# Shaping a minibinder against a DNA polymerase V subunit

The target is the autoproteolytic subunit of translesion error-prone DNA polymerase V from a Neisseriales bacterium, or possibly one domain of it.

Target sequence: MSKHQIFELTSKRIYLPLAESKITAGFPTPVTEYNEERLDINDIVATNPHATFYVRVSGSSMIDANIKDGDILVVDKSLEARHNDIVIAVVDGEFTVKTLYHKDGTIKLMPANPEFPEIVLQNEQELNIWGVVSYTIHKNR

The starting design is a 73-residue minibinder: MEIKLDDLEFFFASAELRLEFVRSARAVFKRQLDKALASDDDSPENQEYKDYLRSFLALFEANIEAAERELAQ

Predicted complex (target, then binder):
Amino acid sequence: MSKHQIFELTSKRIYLPLAESKITAGFPTPVTEYNEERLDINDIVATNPHATFYVRVSGSSMIDANIKDGDILVVDKSLEARHNDIVIAVVDGEFTVKTLYHKDGTIKLMPANPEFPEIVLQNEQELNIWGVVSYTIHKNR
Amino acid sequence: MEIKLDDLEFFFASAELRLEFVRSARAVFKRQLDKALASDDDSPENQEYKDYLRSFLALFEANIEAAERELAQ
């Protein structure tokens, strides 16, 4: 039985300075504009906050899409899913993260890992797309 | 080939969004349970599937009640 847990995040806003210059590999670039404006990361990743939620992933079915065990996905329920979007979907009562294949009248859910099977939807199966993954947050340390 | 099971943890910024999500999930799982109950499939596998759906429906009901209490305050 799959474990799915539902949590509520804090609503506290945290604003941090945003640098206005690029950092080029091998050469530090000085800040080209002094900017006192600040950024809460949710302003970047949750542009429609009333339709955005976060999902922590366990497992490896999407490794070739750079979604690794322990990553947090930012999911926007308001987006219409398109061919090649990464989606949160429910198939036969199971939540899953897959790439949507929607082309030439064919709908299937593709893993990003050759060790996992595709899910080819039949006429009797219900597909419910719960949102489009817009960001992956990966902790390097 | 062994199929690995992905576990997902869902996080919501508000009780309103959580309630909307869980109500929608309840509707989907209830339709699946109704379909499984109408089936002629009496196998142990189908019984396990129905029990799986029932356990999630119980989880969703608990989360709906919790979110409704939060929003009432």

Every structure and binding effect here comes from computation, and none is an experimental finding.

The binder opens with two short strands joined by a loop. Strand 2, including L8 through F11, pairs with the target's strand around Y54 and R56. Helix 1 lies across the target's F95 and W130 and reaches toward its E124 and E126, while helix 2 touches the target's D92–G93 loop and N-terminal tail. Each variant is made from the best design so far, called the current lead, and compared with it.

## Strand 2 and the loop before it

If F to N at position 10 goes ahead, the starting design is predicted to remain the better binder. The binder's F10 rests against the target's F53, V55 and F95, whereas the variant finds no reliable placement. A small polar amide is probably a poor substitute for a ring on this greasy patch.

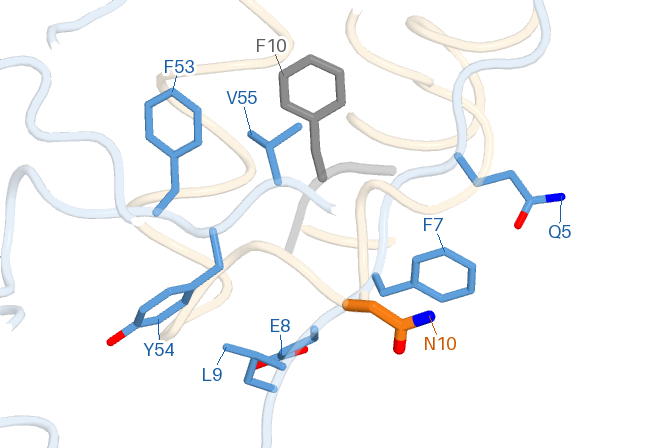
F to N at binder position 10, overlaid on the earlier pose near target F53 and V55, with the old side chain gray, the new one orange and target residues blue. Only one of the repeated predictions is pictured each time, with dashes for its possible hydrogen bonds; the text goes by what most predictions agree on, which may be fewer bonds.

Changing D to G at position 7 and F to R at position 56 brings strengthened binding in the prediction. The binder's D7 had contacted the target's K3 and S58; glycine keeps only the backbone link to S58. Its F56 had leaned on the target's H4, while arginine just grazes G93 and F95. The binder shifts, and its L5 and D6 now meet the target's F95. Glycine's flexibility may allow this, but neither mutation is tested alone. Both enter the current lead.

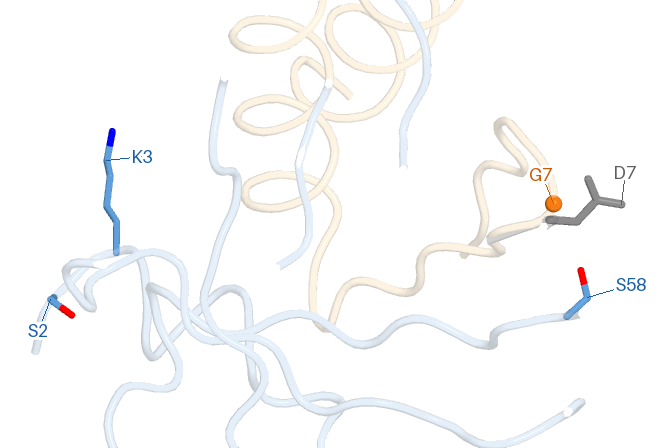
D to G at binder position 7, near target S2, K3 and S58.

With D to S at position 6 and A to N at position 25, the predicted grip is far looser than before. The binder's D6 had hydrogen-bonded to the backbone of target F95, and its A25 had touched target W130. The variant has no dependable pose, so the contacts cannot say which mutation is responsible.

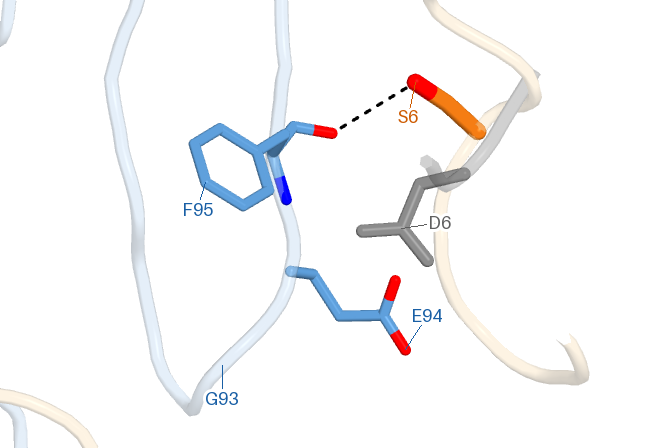
D to S at binder position 6, near target G93, E94 and F95.

## Helix 1 and the neighbouring loops

S to G at position 24 plus A to N at position 25, against the current lead: predicted advantage to the variant. Both binder positions had touched the target's W130. Glycine mostly withdraws, while N25 hydrogen-bonds to W130 and lies against it and the target's F95. An amide can plausibly supply both close packing and a partner for the tryptophan's ring NH, though the gain belongs to the pair. Both mutations are carried forward.

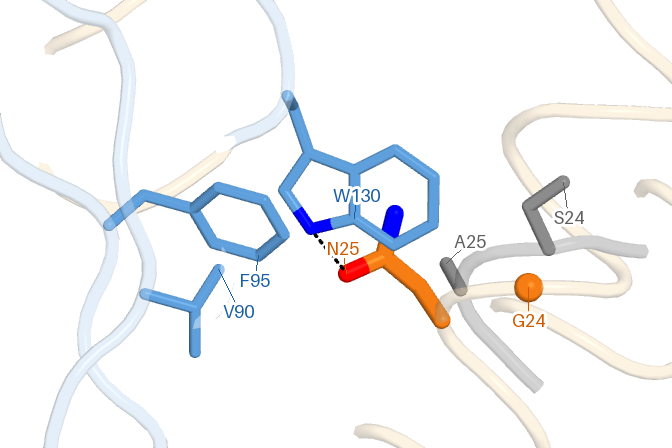
S to G at binder position 24 and A to N at position 25, near target V90, F95 and W130.

A to S at position 13 with N to M at position 25 is flagged for a possible large loss of predicted affinity. The binder's A13 had no regular contact, and serine only brushes the target's P49 and T52. Methionine still covers the target's F95 and W130 but gives up the hydrogen bond, a plausible cost that cannot be separated from the serine's effect.

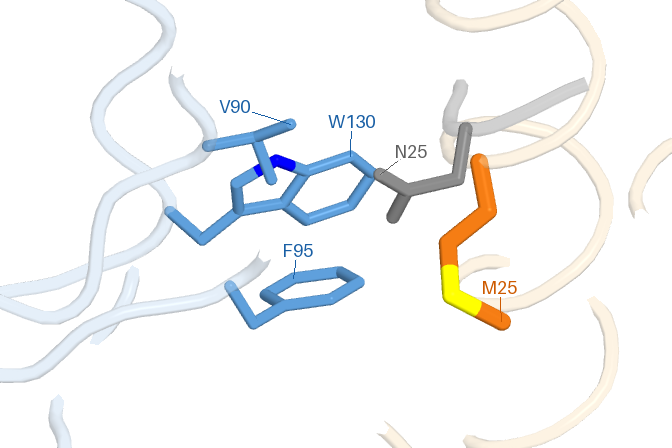
N to M at binder position 25, near target V90, F95 and W130.

By the model's reckoning, R to W at position 31 with Y to S at position 49 makes a much weaker binder. The binder's R31 had formed a salt bridge with the target's E126; tryptophan merely skims Q125. In helix 2, serine loses the tyrosine's packing and hydrogen bond at the target's D92. The binder's K35 also releases the target's E124, so several polar links to these acidic loops go at once.

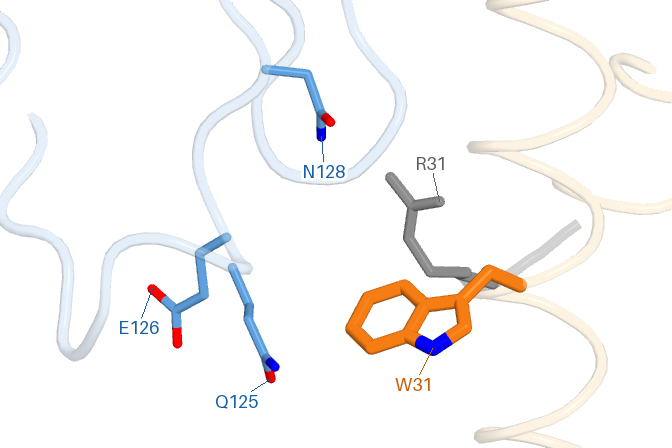
R to W at binder position 31, near target Q125, E126 and N128.

Should D become S at position 6 and K become R at position 35, the current lead is expected to stay far ahead. Serine keeps the bond to the backbone of target F95 and replaces a like-charge encounter with target E94 by a hydrogen bond. Arginine, like lysine, bonds to the backbone of target E124. These local contacts do not explain the drop, although the binder's G7 and L8 lose links to the target's S58 and V57, respectively.

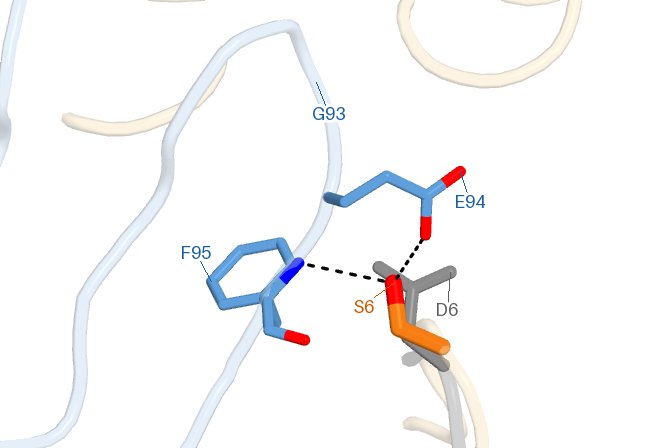
D to S at binder position 6, beside target G93, E94 and F95.

## The turn into helix 1 and the target's D92–G93 loop

The predicted consequence of A to P at position 13 is stronger binding. Alanine made no lasting contact, whereas proline settles against the target's F53, and the binder's L17 gains contact with target K77. Proline's ring offers nonpolar surface and may also stiffen the turn from strand 2 into helix 1. It joins the current lead.

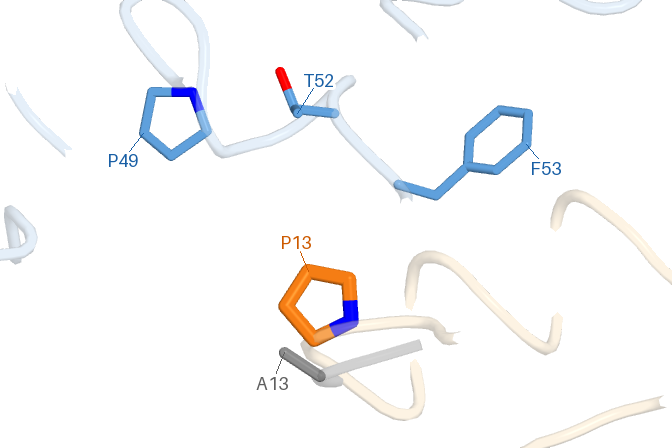
A to P at binder position 13, with the old binder overlaid on the new pose near target P49, T52 and F53.

After F to M at position 29 and K to R at position 35, the modelled hold on the target is much looser. The binder's F29 had spanned the target's V90, G93 and F95, but methionine reaches only G93. Arginine hardly meets the target's E124, and the binder's F21 leaves target W130. A flexible chain may fill this site less well than a flat ring, though either mutation could contribute.

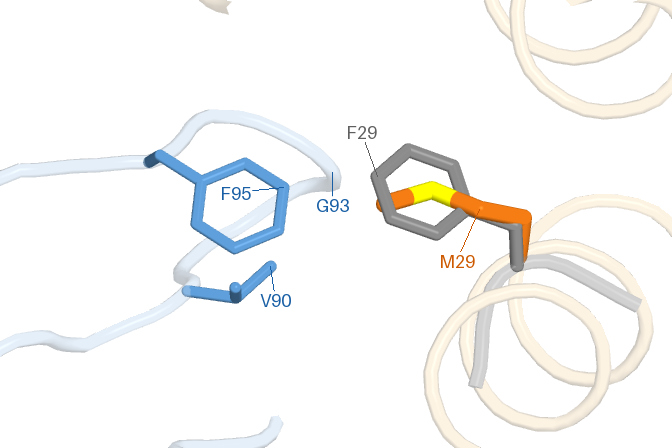
F to M at binder position 29, near target V90, G93 and F95.

A to T at position 36 plus Y to F at position 49, against the current lead: roughly a tie in predicted binding. Binder position 36 has no consistent target contact with either residue. Phenylalanine rests on the target's D92 as tyrosine did, suggesting that the hydroxyl is dispensable here. Neither mutation is adopted from this variant.

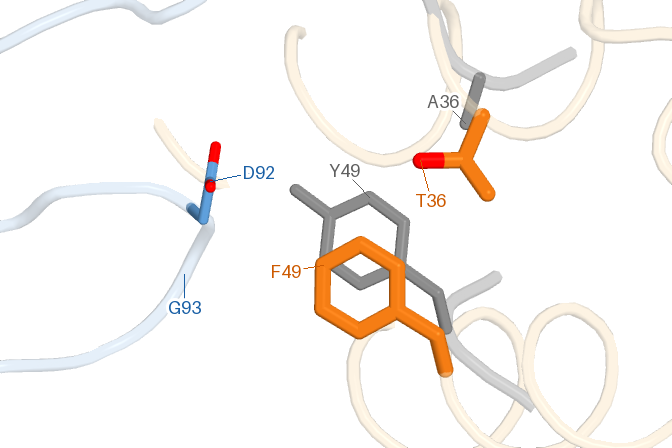
A to T at binder position 36 and Y to F at position 49, with target D92 and G93.

Q to L at position 32 with Y to F at position 49 earns a flag for a possible gain in predicted affinity. The binder's Q32 had hydrogen-bonded to the target's E126. Leucine only grazes the target's D92 and G93, and F49 now scarcely touches D92, so the contacts offer no explanation. The previous tie points tentatively toward leucine, which favors helices, but it is not tested alone. Both mutations enter the current lead.

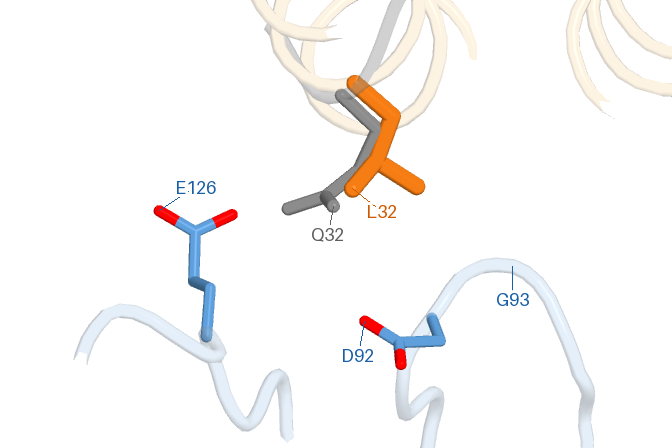
Q to L at binder position 32, near target D92, G93 and E126.

## Around the target's F95

The model rates L to V at position 5 with F to D at position 29 as a far weaker binder. Valine in strand 1 still meets the target's F95, as leucine did. Aspartate loses the ring's contacts with target V90 and F95 and barely reaches G93. A short, charged side chain on this nonpolar surface is the likelier culprit, though valine may share the blame.

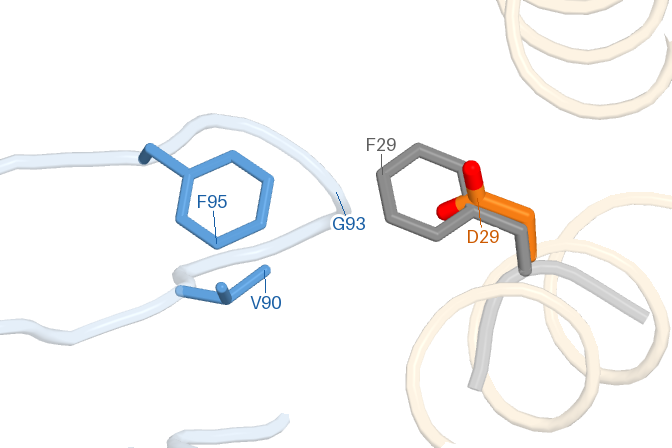
F to D at binder position 29, near target V90, G93 and F95.

If F to R at position 10 and K to R at position 35 go in, the current lead is predicted to bind far better than the variant. The binder's F10 had nestled among the target's F53, V55, I88 and F95, and its K35 had paired with target E124. No trustworthy pose emerges. Burying a charge at position 10 is probably costly, in keeping with the asparagine result, but the effect is not isolated.

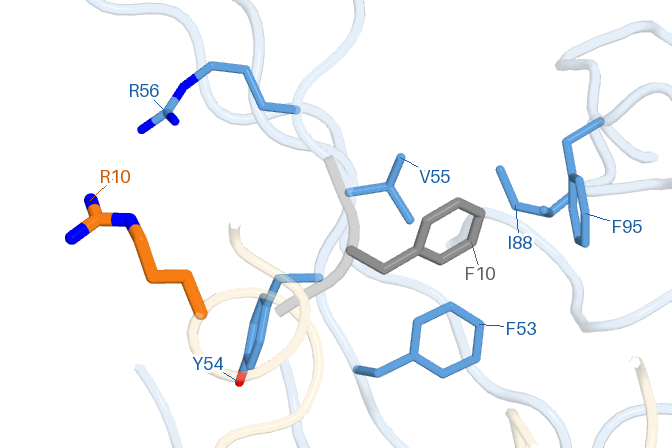
F to R at binder position 10, overlaid on the earlier pose near target F53, V55, I88 and F95.

For D to E at position 6, the computed consequence is weakened binding. Aspartate lay against the target's E94 and F95 and hydrogen-bonded to the F95 backbone. Glutamate only skims this stretch, and the binder shifts. Since the charge is unchanged, the extra length probably spoils the fit.

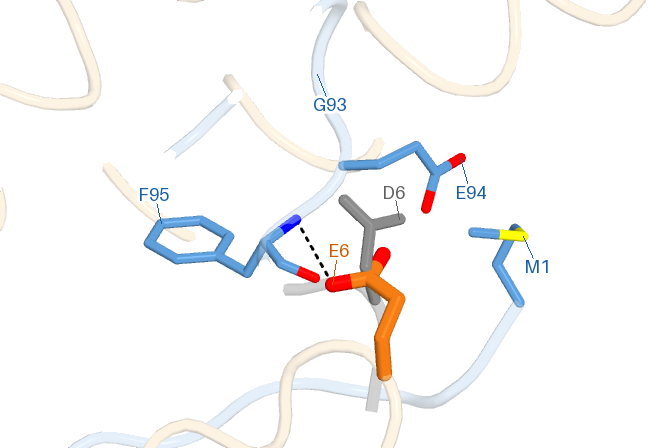
D to E at binder position 6, near target G93, E94 and F95.

With L to F at position 5 and R to K at position 56, the expected grip is looser than before. Phenylalanine touches the target's F95 just as leucine did, and lysine swaps arginine's glancing contact with F95 for one with target G93. Such small contact changes leave the loss unexplained.

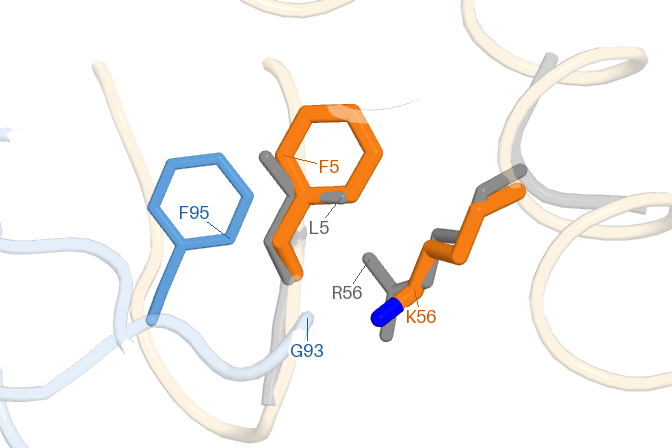
L to F at binder position 5 and R to K at position 56, near target G93 and F95.

## Side chains along the strands and helix 1

L to R at position 8 plus F to M at position 11, against the current lead: a large predicted advantage to the lead. The binder's L8 had fitted among the target's V55, V57, F95, T96 and V97, while its F11 lay on target Y54. The variant cannot be placed with confidence. Arginine seems badly suited to that largely hydrophobic pocket, though losing the ring at position 11 may also matter.

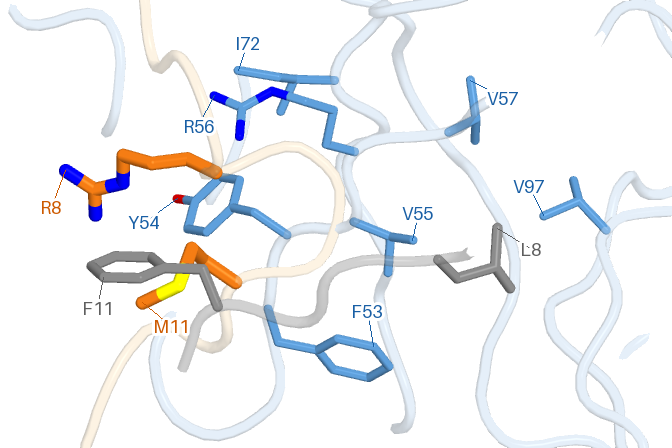
L to R at binder position 8 and F to M at position 11, overlaid on the earlier pose near target Y54, V55, V57 and V97.

N to H at position 25 raises a flag for a possible steep fall in predicted affinity. Histidine stays on the target's F95 but abandons W130, hydrogen-bonding to the backbone of target G93 instead. The binder shifts, pulling its L5 and D6 off F95. The site apparently needs asparagine's compact geometry, and hydrogen-bonding ability alone is not enough.

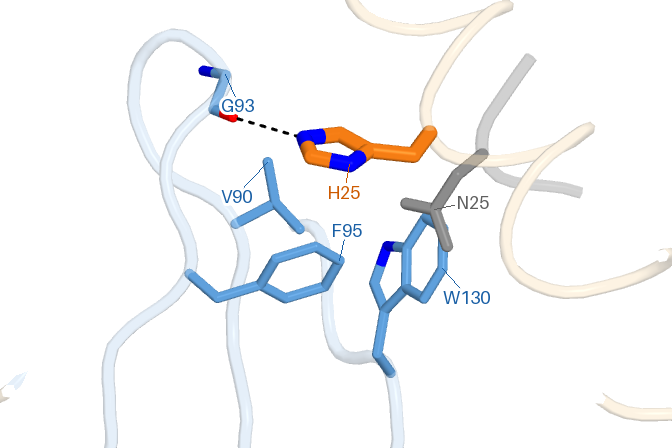
N to H at binder position 25, near target G93, F95 and W130.

As modelled, F to I at position 11 with F to M at position 29 gives a much weaker binder. Isoleucine preserves the packing and backbone pairing with the target's Y54 and adds contact with target F7. Methionine again loses the target's V90 and F95, and the binder's F21 again leaves target W130. The repetition casts suspicion on position 29 without isolating it.

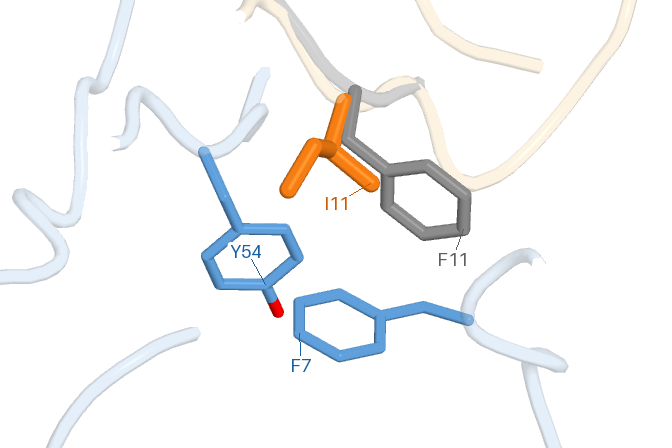
F to I at binder position 11, near target F7 and Y54.

If L to I at position 5 goes ahead, the current lead is predicted to be the better binder. Both side chains touch the target's F95, yet the binder's distant R31 and K35 lose bonds to the target's E126 and E124. Branching nearer the backbone might subtly alter the binder's seating, but the local contacts do not show why.

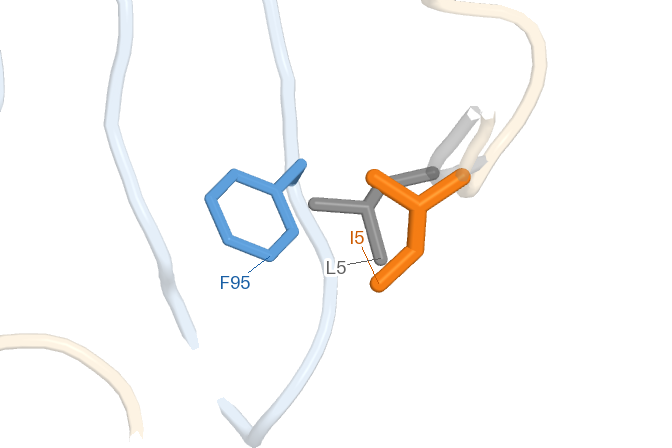
L to I at binder position 5, with the old binder overlaid on the new pose beside target F95.

## What this target wants

The best design overall is the lead established by Q to L at position 32 and Y to F at position 49. It also carries G7, P13, G24, N25 and R56. Its interface is confidently modelled, and it is predicted to bind far better than the starting design.

Final sequence: MEIKLDGLEFFFPSAELRLEFVRGNRAVFKRLLDKALASDDDSPENQEFKDYLRSRLALFEANIEAAERELAQ

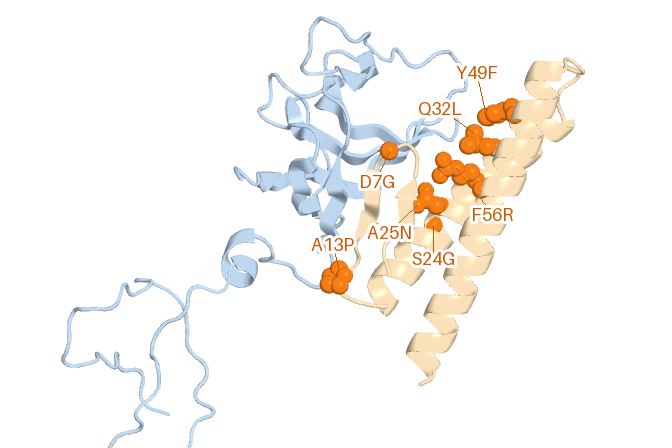
The whole final complex, with the target pale blue, the binder pale orange and side chains that differ from the start as orange spheres.

The predictions favor a binder strand that pairs with the target's Y54 and R56, anchored by hydrophobic side chains: L8 against the target's V55, V57 and V97, and F10 against its F53, V55 and I88. The target's F95 is the hub, met by both anchors and by the binder's L5, D6, F21, N25 and F29.

Around that hub, shape appears to matter. The predictions favor leucine at binder position 5, the short aspartate at 6, an aromatic ring at 29 and asparagine at 25 to bond with the target's W130. Proline at 13 adds contact with the target's F53. At the rim, the binder's R31 and K35 complement the target's E126 and E124, while G7, G24, L32, F49 and R56 are supported only as members of pairs.

The predictions argue against polar or charged residues at binder positions 8, 10 and 29, bulkier replacements for N25, and even the conservative swaps to isoleucine at 5 or glutamate at 6. Every variant with serine at 6 or arginine at 35 also fares much worse in the model, although neither is tested alone.